Antibody Fv replacements against archaeal Rpo11

The target was Rpo11, a subunit of the archaeal DNA-directed RNA polymerase. Its site combined a helical face, carrying basic and hydrophobic side chains, with neighbouring loops.

Target: MEIETKKNEKDYLEIEIKGEDVGFAQALKELLFEDKDVEFAACRMDHPQAANPVLIIRTKKGSPMFALKNALKKLRKEAADFKDELKAAKKPKK

Starting Fv: VH: QVQLVQSGAEVKKPGSSVKVSCKASGYTFTSSDINWVRQAPGQGLEWMGWIDPLKGVVYYNPKFKGRVTITADKSTSTAYMELSSLRSEDTAVYYCARGDGDDDDDYWGQGTTVTVSS VL: DIVMTQSPDSLAVSLGERATINCRSSQSLLYSDGVLRLEWYQQKPGQPPKLLIYKASTRASGVPDRFSGSGSGTDFTLTISSLQAEDVAVYYCFHDLNLPETFGGGTKVEIK

Here is the predicted structure of the unmutated complex.
Amino acid sequence: MEIETKKNEKDYLEIEIKGEDVGFAQALKELLFEDKDVEFAACRMDHPQAANPVLIIRTKKGSPMFALKNALKKLRKEAADFKDELKAAKKPKK
Amino acid sequence: QVQLVQSGAEVKKPGSSVKVSCKASGYTFTSSDINWVRQAPGQGLEWMGWIDPLKGVVYYNPKFKGRVTITADKSTSTAYMELSSLRSEDTAVYYCARGDGDDDDDYWGQGTTVTVSS
Amino acid sequence: DIVMTQSPDSLAVSLGERATINCRSSQSLLYSDGVLRLEWYQQKPGQPPKLLIYKASTRASGVPDRFSGSGSGTDFTLTISSLQAEDVAVYYCFHDLNLPETFGGGTKVEIK
Repeated sequence: MEIETKKNEKDYLEIEIKGEDVGFAQALKELLFEDKDVEFAACRMDHPQAANPVLIIRTKKGSPMFALKNALKKLRKEAADFKDELKAAKKPKK
Repeated sequence: QVQLVQSGAEVKKPGSSVKVSCKASGYTFTSSDINWVRQAPGQGLEWMGWIDPLKGVVYYNPKFKGRVTITADKSTSTAYMELSSLRSEDTAVYYCARGDGDDDDDYWGQGTTVTVSS
Repeated sequence: DIVMTQSPDSLAVSLGERATINCRSSQSLLYSDGVLRLEWYQQKPGQPPKLLIYKASTRASGVPDRFSGSGSGTDFTLTISSLQAEDVAVYYCFHDLNLPETFGGGTKVEIK
């Protein structure tokens, strides 16, 4: 996966997410909404079927890219937590 | 222990490419970002970009304008940085580093010297 | 881009004396959670950089008490209260609040 900056301003970022489906971009959007500095987050497709998703982020004080890094960090934590739940579910039952 | 081991020194001609490897051990490779930082002789540190190895999300410093490609191989726990269209001003030590500024985790590779000369 | 300006470029300090390094950012490094997104790194000759301070004032594990970070908004200071021989290095401030992430130009500390 690779991100390409389409627009980068002090408090506004548009990035194209290459190599992932719209579901991933929507998951990032959901995580961005948890950040109190994020004023607005959206995911759009500029062209049906052939387009990569575009993630849009507006922030109040910090940079939108820092908000994105925080969202990615949360995603990694959620992946690790899910792995732990799978290990717990494998415990023998008698 | 956490360790980042980089590939060896390279001597390159202008216009060529270099690919530096950074093999991680002692931690779950996908749990942390890998950053690439370079330092020209006698100069300061310059941030080149980062990768989230879980999803392969990359971001490049626009200064390099498409000359940098950062990748990660989860199966070998190895990150790569490739710099193309080399110029003499690309002569530097190239570091990979792990850390995110939220805790005291801070691990750097030993550095890879890249020399670009005619 | 956030510009990080360090001063001085170099300084010579007698053993046991105080060394003061300043870093100024072109915009506030304070995030909405109240955390200052500023780090200090030490780089000794022939070595990679090492984290000293994160969140502007929190010492990393294993960093001696003589190192302290302070500051707010756009103005930050790294202080070495009693310079030791092993503190001869170049010191860099760094931010991750915006892209690109940038280092200051560095401050070389030498023994007078």

All structures and binding outcomes here were computed, not measured. H: and L: mark the binder's heavy and light chains, each numbered sequentially, and unprefixed residues belong to the target.

Trial 1. In the variant with L:Tyr31 to Thr and L:Leu99 to Ile, predicted recognition was poorer than for the starting design. In CDR-L1, L:Tyr31 had hydrogen-bonded to Asp35 and rested against Asp37, Gly62 and Phe66, whereas threonine hardly reached the target. L:Ile99 in CDR-L3 still met Met65, so the shorter side chain at L:31 was the likelier cause.

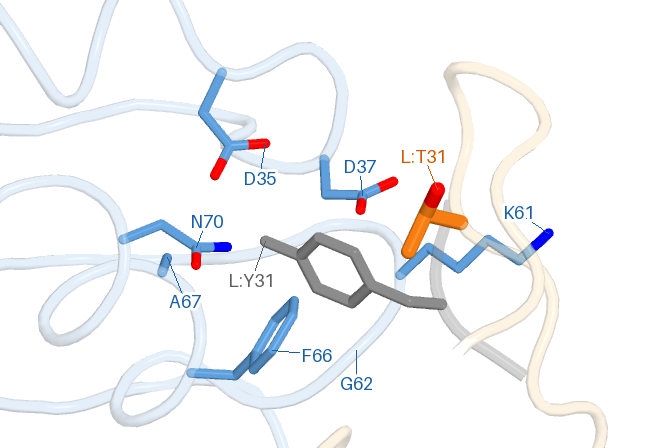
L:Tyr31 to Thr near Asp35, Asp37 and Phe66, with the old side chain gray, the new one orange and target residues blue. Dashes in these pictures mark polar contacts in a single prediction; the text counts only contacts that most of the models share.

Trial 2. For the L:Leu97 to Tyr variant, predicted affinity fell relative to the working design. This CDR-L3 leucine had touched Gly62 while its backbone hydrogen-bonded to Ser63. Tyrosine only grazed Phe66, suggesting that the loop, with these neighbours, sat less well.

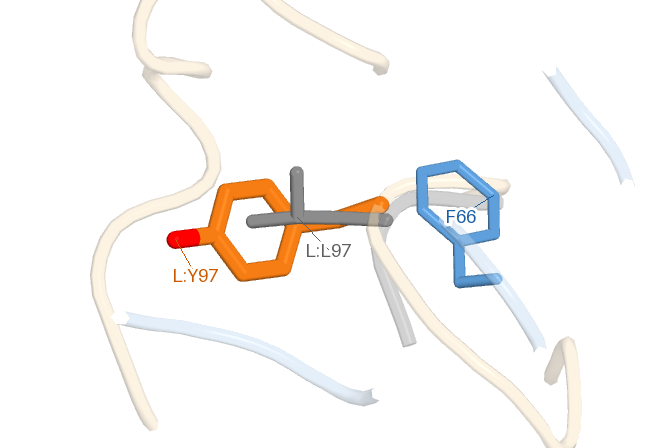
L:Leu97 to Tyr near Phe66, with the old binder laid onto the new pose.

Trial 3. The takeaway for H:Trp50 to Glu, H:Val57 to Met, L:Ser32 to Tyr and L:Leu99 to Val: predicted binding deteriorated sharply. H:Trp50 and H:Val57 in CDR-H2 had shared a hydrophobic patch around Leu72, and L:Ser32 had hydrogen-bonded to Asp37. Glutamate probably suited that patch poorly, but no reliable pose emerged to confirm this.

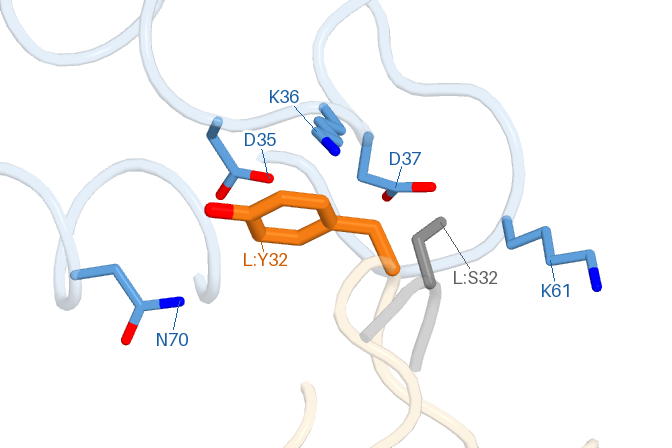
L:Ser32 to Tyr near Asp35, Lys36 and Asp37, overlaid on the earlier pose.

Trial 4. The predicted effect of H:Asp33 to Leu, H:Trp50 to Tyr, H:Asp100 to Thr and L:Asp96 to Gln was a large reduction in binding. The heavy-chain aspartates had formed salt bridges with Arg76 and Lys73, respectively. Removing both charges plausibly hurt, although the variant could not be placed with confidence.

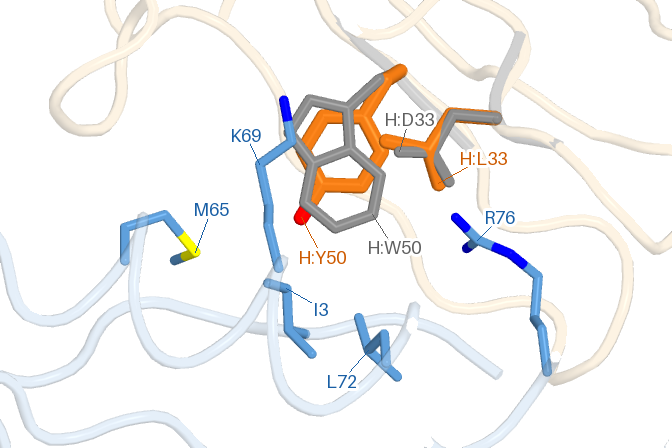
H:Asp33 to Leu and H:Trp50 to Tyr near Lys69, Leu72 and Arg76, overlaid on the earlier pose.

Trial 5. Checked L:Leu97 to Arg in silico; it looked like an upgrade and became the working design. Arginine exchanged the Gly62 and Ser63 contacts for a salt bridge with Asp37, while L:Tyr31 gained a hydrogen bond to Asn70. These gains apparently outweighed the nearby positive charge of Lys61 and the loss of the H:Asp100 bridge to Lys73.

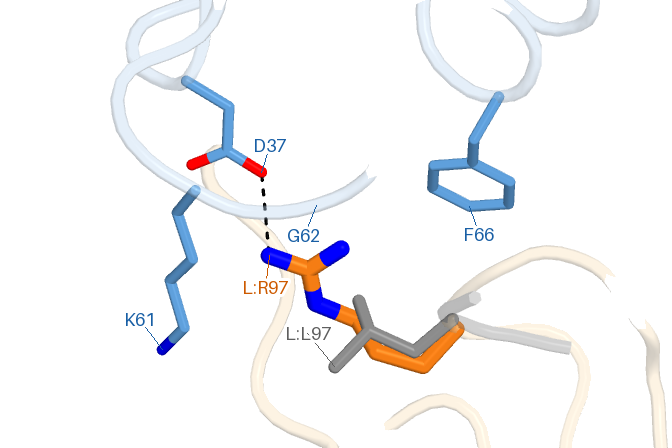
L:Leu97 to Arg near Asp37 and Lys61, with the old binder laid onto the new pose.

Trial 6. With H:Asp52 to Ser, H:Asp100 to Gly, L:Ser32 to Asn and L:Leu99 to Val, predicted affinity fell steeply. H:Asp52 had paired with Arg76, H:Asp100 had touched Lys73, and L:Leu99 had covered Met65 and Phe66. The new geometry was uncertain, but lost charge and reduced packing could both have contributed.

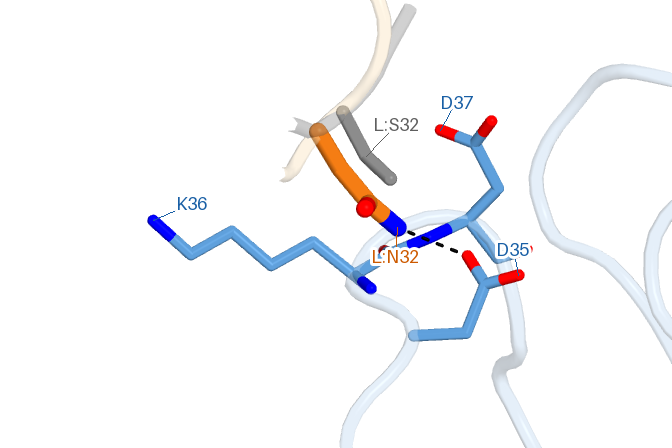
L:Ser32 to Asn beside Asp35, Lys36 and Asp37.

Trial 7. In the variant with H:Lys55 to Asp and H:Val57 to Phe, predicted recognition was far poorer. In the working design, H:Lys55 formed a salt bridge with Glu20, and H:Val57 fitted among Met1, Ile3 and Leu72. Charge repulsion and crowding were possible causes, with no dependable pose to distinguish them.

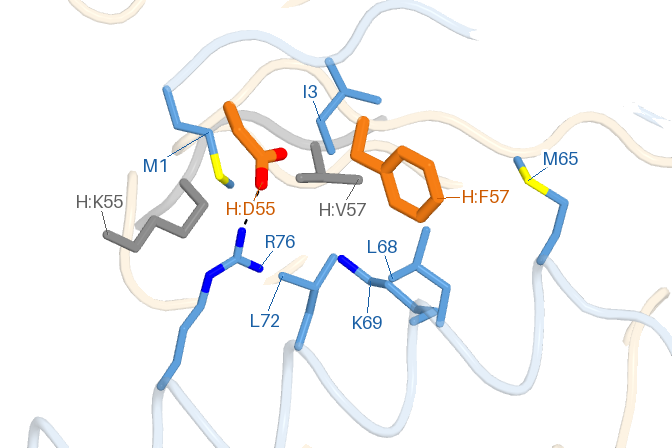
H:Lys55 to Asp and H:Val57 to Phe near Met1, Ile3 and Leu72.

Trial 8. For the H:Ser32 to Trp variant, predicted affinity stayed about level. Both side chains at this CDR-H1 position merely brushed Arg76, so the extra bulk seemed to find nothing useful. The replacement was not kept.

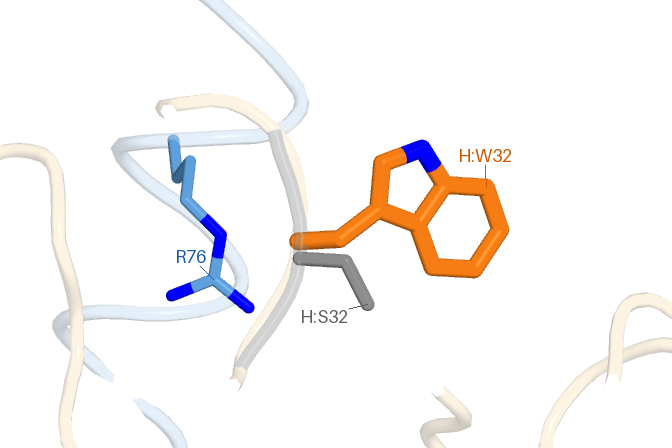
H:Ser32 to Trp near Arg76.

Trial 9. The takeaway for H:Trp50 to Phe, L:Ser32 to Pro, L:Asp96 to Glu and L:Glu101 to Asp: modelled binding deteriorated badly. H:Trp50 had lain against Lys69 while L:Glu101 paired with its charge, and smaller replacements might have fallen short. Proline also lacked the hydrogen-bond donors of L:Ser32, then bonded to Asp35. The complex was too uncertain to assign blame.

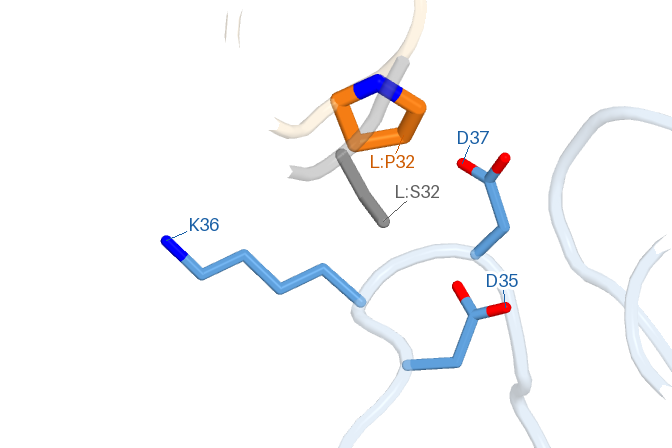
L:Ser32 to Pro beside Asp35, Lys36 and Asp37.

Trial 10. The effect of H:Lys55 to Asp and H:Asp100 to Gly, judged against the working design, was a large reduction in predicted binding. Aspartate again removed the positive partner of Glu20 and shortened a side chain that had reached Met1 and Phe24. Glycine left no side chain to meet Lys73. Without a trustworthy pose, either change remained a candidate cause.

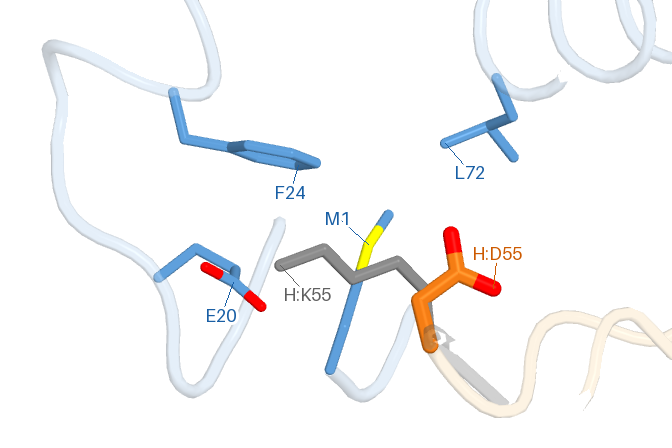
H:Lys55 to Asp near Met1, Glu20 and Phe24, overlaid on the earlier pose.

Trial 11. With H:Asp33 to Ala, H:Asp52 to Arg, L:Arg97 to Tyr and L:Leu99 to Phe, computed affinity fell heavily. Both acidic partners of Arg76 were removed, one replaced by a like charge, and L:97 could no longer form its salt bridge with Asp37. Electrostatic mismatch at Arg76 seemed likely, though no convincing complex resulted.

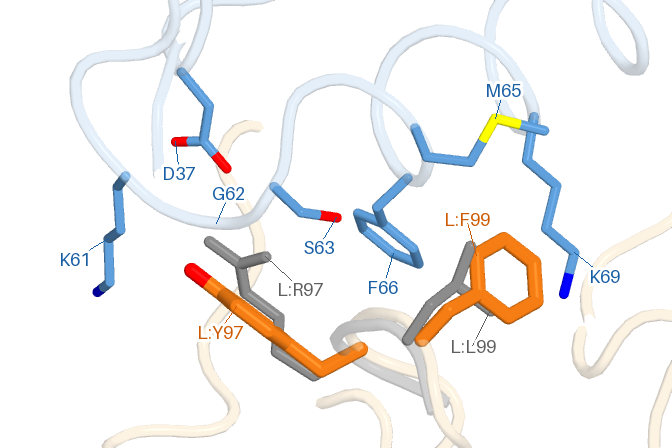
L:Arg97 to Tyr and L:Leu99 to Phe near Asp37, Met65 and Phe66, overlaid on the earlier pose.

Trial 12. In the variant with H:Lys55 to Tyr and L:Tyr31 to Arg, predicted recognition was better, and both were carried forward. H:Tyr55 gave up the Glu20 bridge but spread across Met1, Phe24, Leu72, Leu75 and Arg76, hydrogen-bonding to the Arg76 backbone. L:Arg31 lost the tyrosine's bonds to Asp35 and Asn70 and made only faint contact, while H:Asp100 regained its Lys73 bridge. Aromatic packing at H:55 was a plausible source of the gain, but was not tested alone.

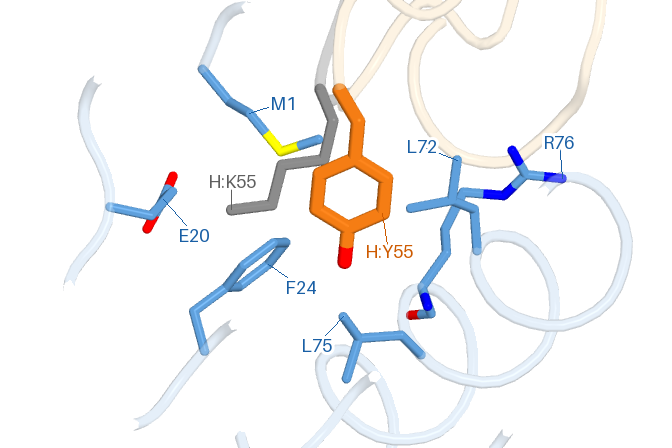
H:Lys55 to Tyr among Phe24, Leu72, Leu75 and Arg76.

Trial 13. For the variant with L:Asp96 to Glu, L:Arg97 to Tyr, L:Asn98 to Val and L:Leu99 to Phe, predicted affinity rose, and all four joined the working design. L:Tyr97 hydrogen-bonded to the Gly62 backbone, and L:Arg31 took over the Asp37 salt bridge. L:Val98 traded hydrogen bonds to Ser63 for packing, L:Phe99 reached Lys69 as well as Met65 and Phe66, and L:Glu96 stayed peripheral. No single replacement could be credited, but the contrast with trial 2 suggested that L:Tyr97 depended on its neighbours.

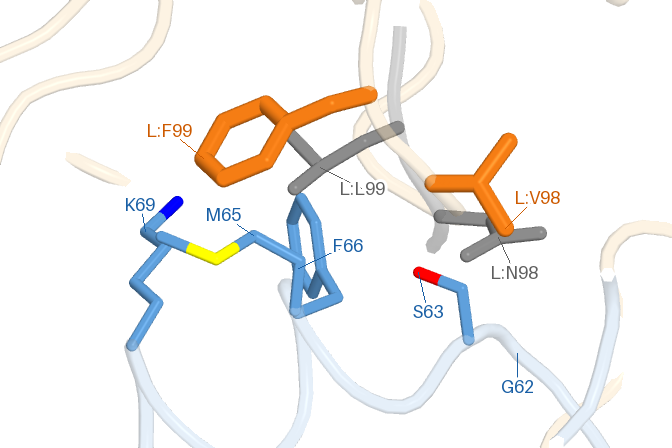
L:Asn98 to Val and L:Leu99 to Phe near Ser63, Met65, Phe66 and Lys69.

Trial 14. The takeaway for H:Val57 to Ile and L:Ser32 to Glu: predicted binding deteriorated greatly. Isoleucine retained Met1 and Leu72 and added Ile3. Glutamate, however, lost serine's hydrogen bonds to Asp37 and put a negative charge beside it, which seemed the likelier problem.

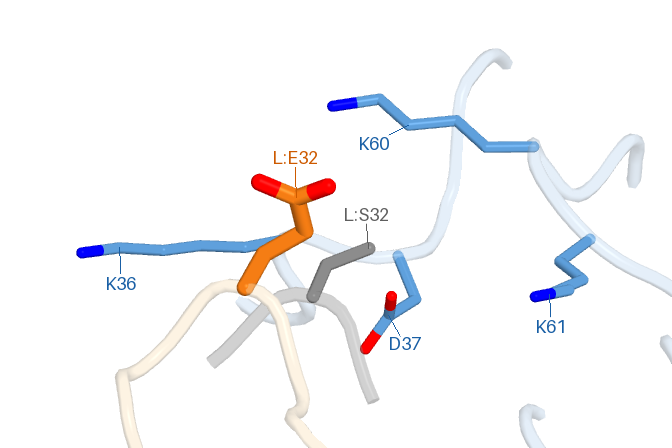
L:Ser32 to Glu beside Lys36 and Asp37.

Trial 15. The predicted effect of L:Arg31 to Gly was a large reduction in binding. Glycine lost the Asp37 salt bridge and made no stable contact, and the neighbouring L:Ser32 lost its backbone hydrogen bond to Asp37. This lone replacement suggested that arginine now anchored CDR-L1.

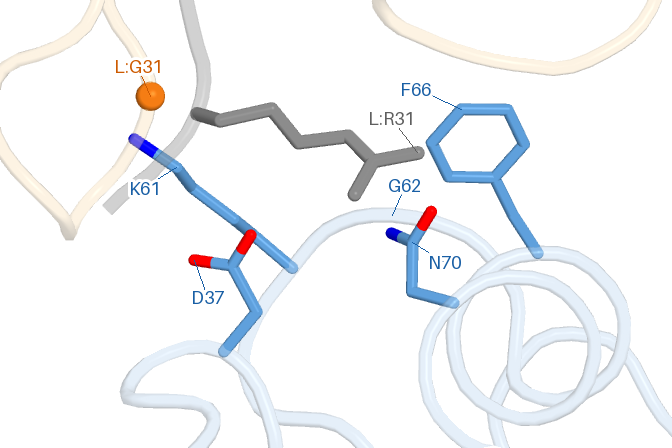
L:Arg31 to Gly near Asp37, Lys61 and Phe66.

Trial 16. Checked L:Asp33 to Glu and L:Val98 to Ile in silico; the pair looked like a major downgrade. L:Asp33 had scarcely touched Lys36, but the longer glutamate brought its charge close to Asp37. Isoleucine kept Gly62 and lost Ser63. Repulsion, poorer loop fit or both could have been responsible.

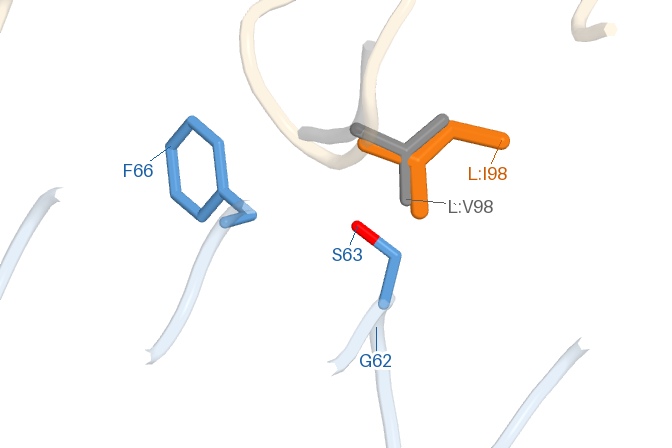
L:Val98 to Ile near Gly62, Ser63 and Phe66.

The best design came from trial 13, with a confidently modelled interface and far better predicted binding than the start. It carried H:Tyr55, L:Arg31, L:Glu96, L:Tyr97, L:Val98 and L:Phe99.

Final Fv: VH: QVQLVQSGAEVKKPGSSVKVSCKASGYTFTSSDINWVRQAPGQGLEWMGWIDPLYGVVYYNPKFKGRVTITADKSTSTAYMELSSLRSEDTAVYYCARGDGDDDDDYWGQGTTVTVSS VL: DIVMTQSPDSLAVSLGERATINCRSSQSLLRSDGVLRLEWYQQKPGQPPKLLIYKASTRASGVPDRFSGSGSGTDFTLTISSLQAEDVAVYYCFHEYVFPETFGGGTKVEIK

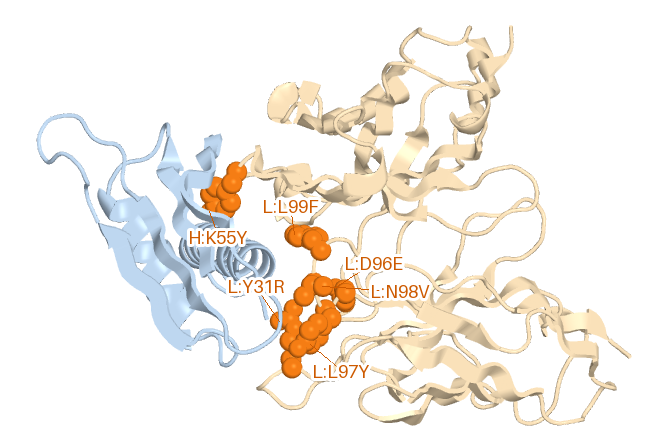
The final complex, with the target pale blue, the binder pale orange and side chains that differ from the start as orange spheres.

The predictions favored acidic partners for the target's basic helix: H:Asp33 and H:Asp52 for Arg76, H:Asp100 and H:Asp102 for Lys73, and L:Glu101 for Lys69, with H:Trp50 packed alongside. They also favored combinations placing aromatic rings at H:55, over Phe24, Leu72 and Leu75, and at L:99, over Met65 and Phe66, with L:Tyr97 and L:Val98 against Gly62. Asp37 was best served by an arginine, finally at L:31, and hydrogen bonds from L:Ser32. The changes to avoid, mostly inferred from grouped replacements, were removing the heavy-chain acids, shortening L:31, putting aspartate at H:55, and bringing glutamate near Asp37 from L:32 or L:33.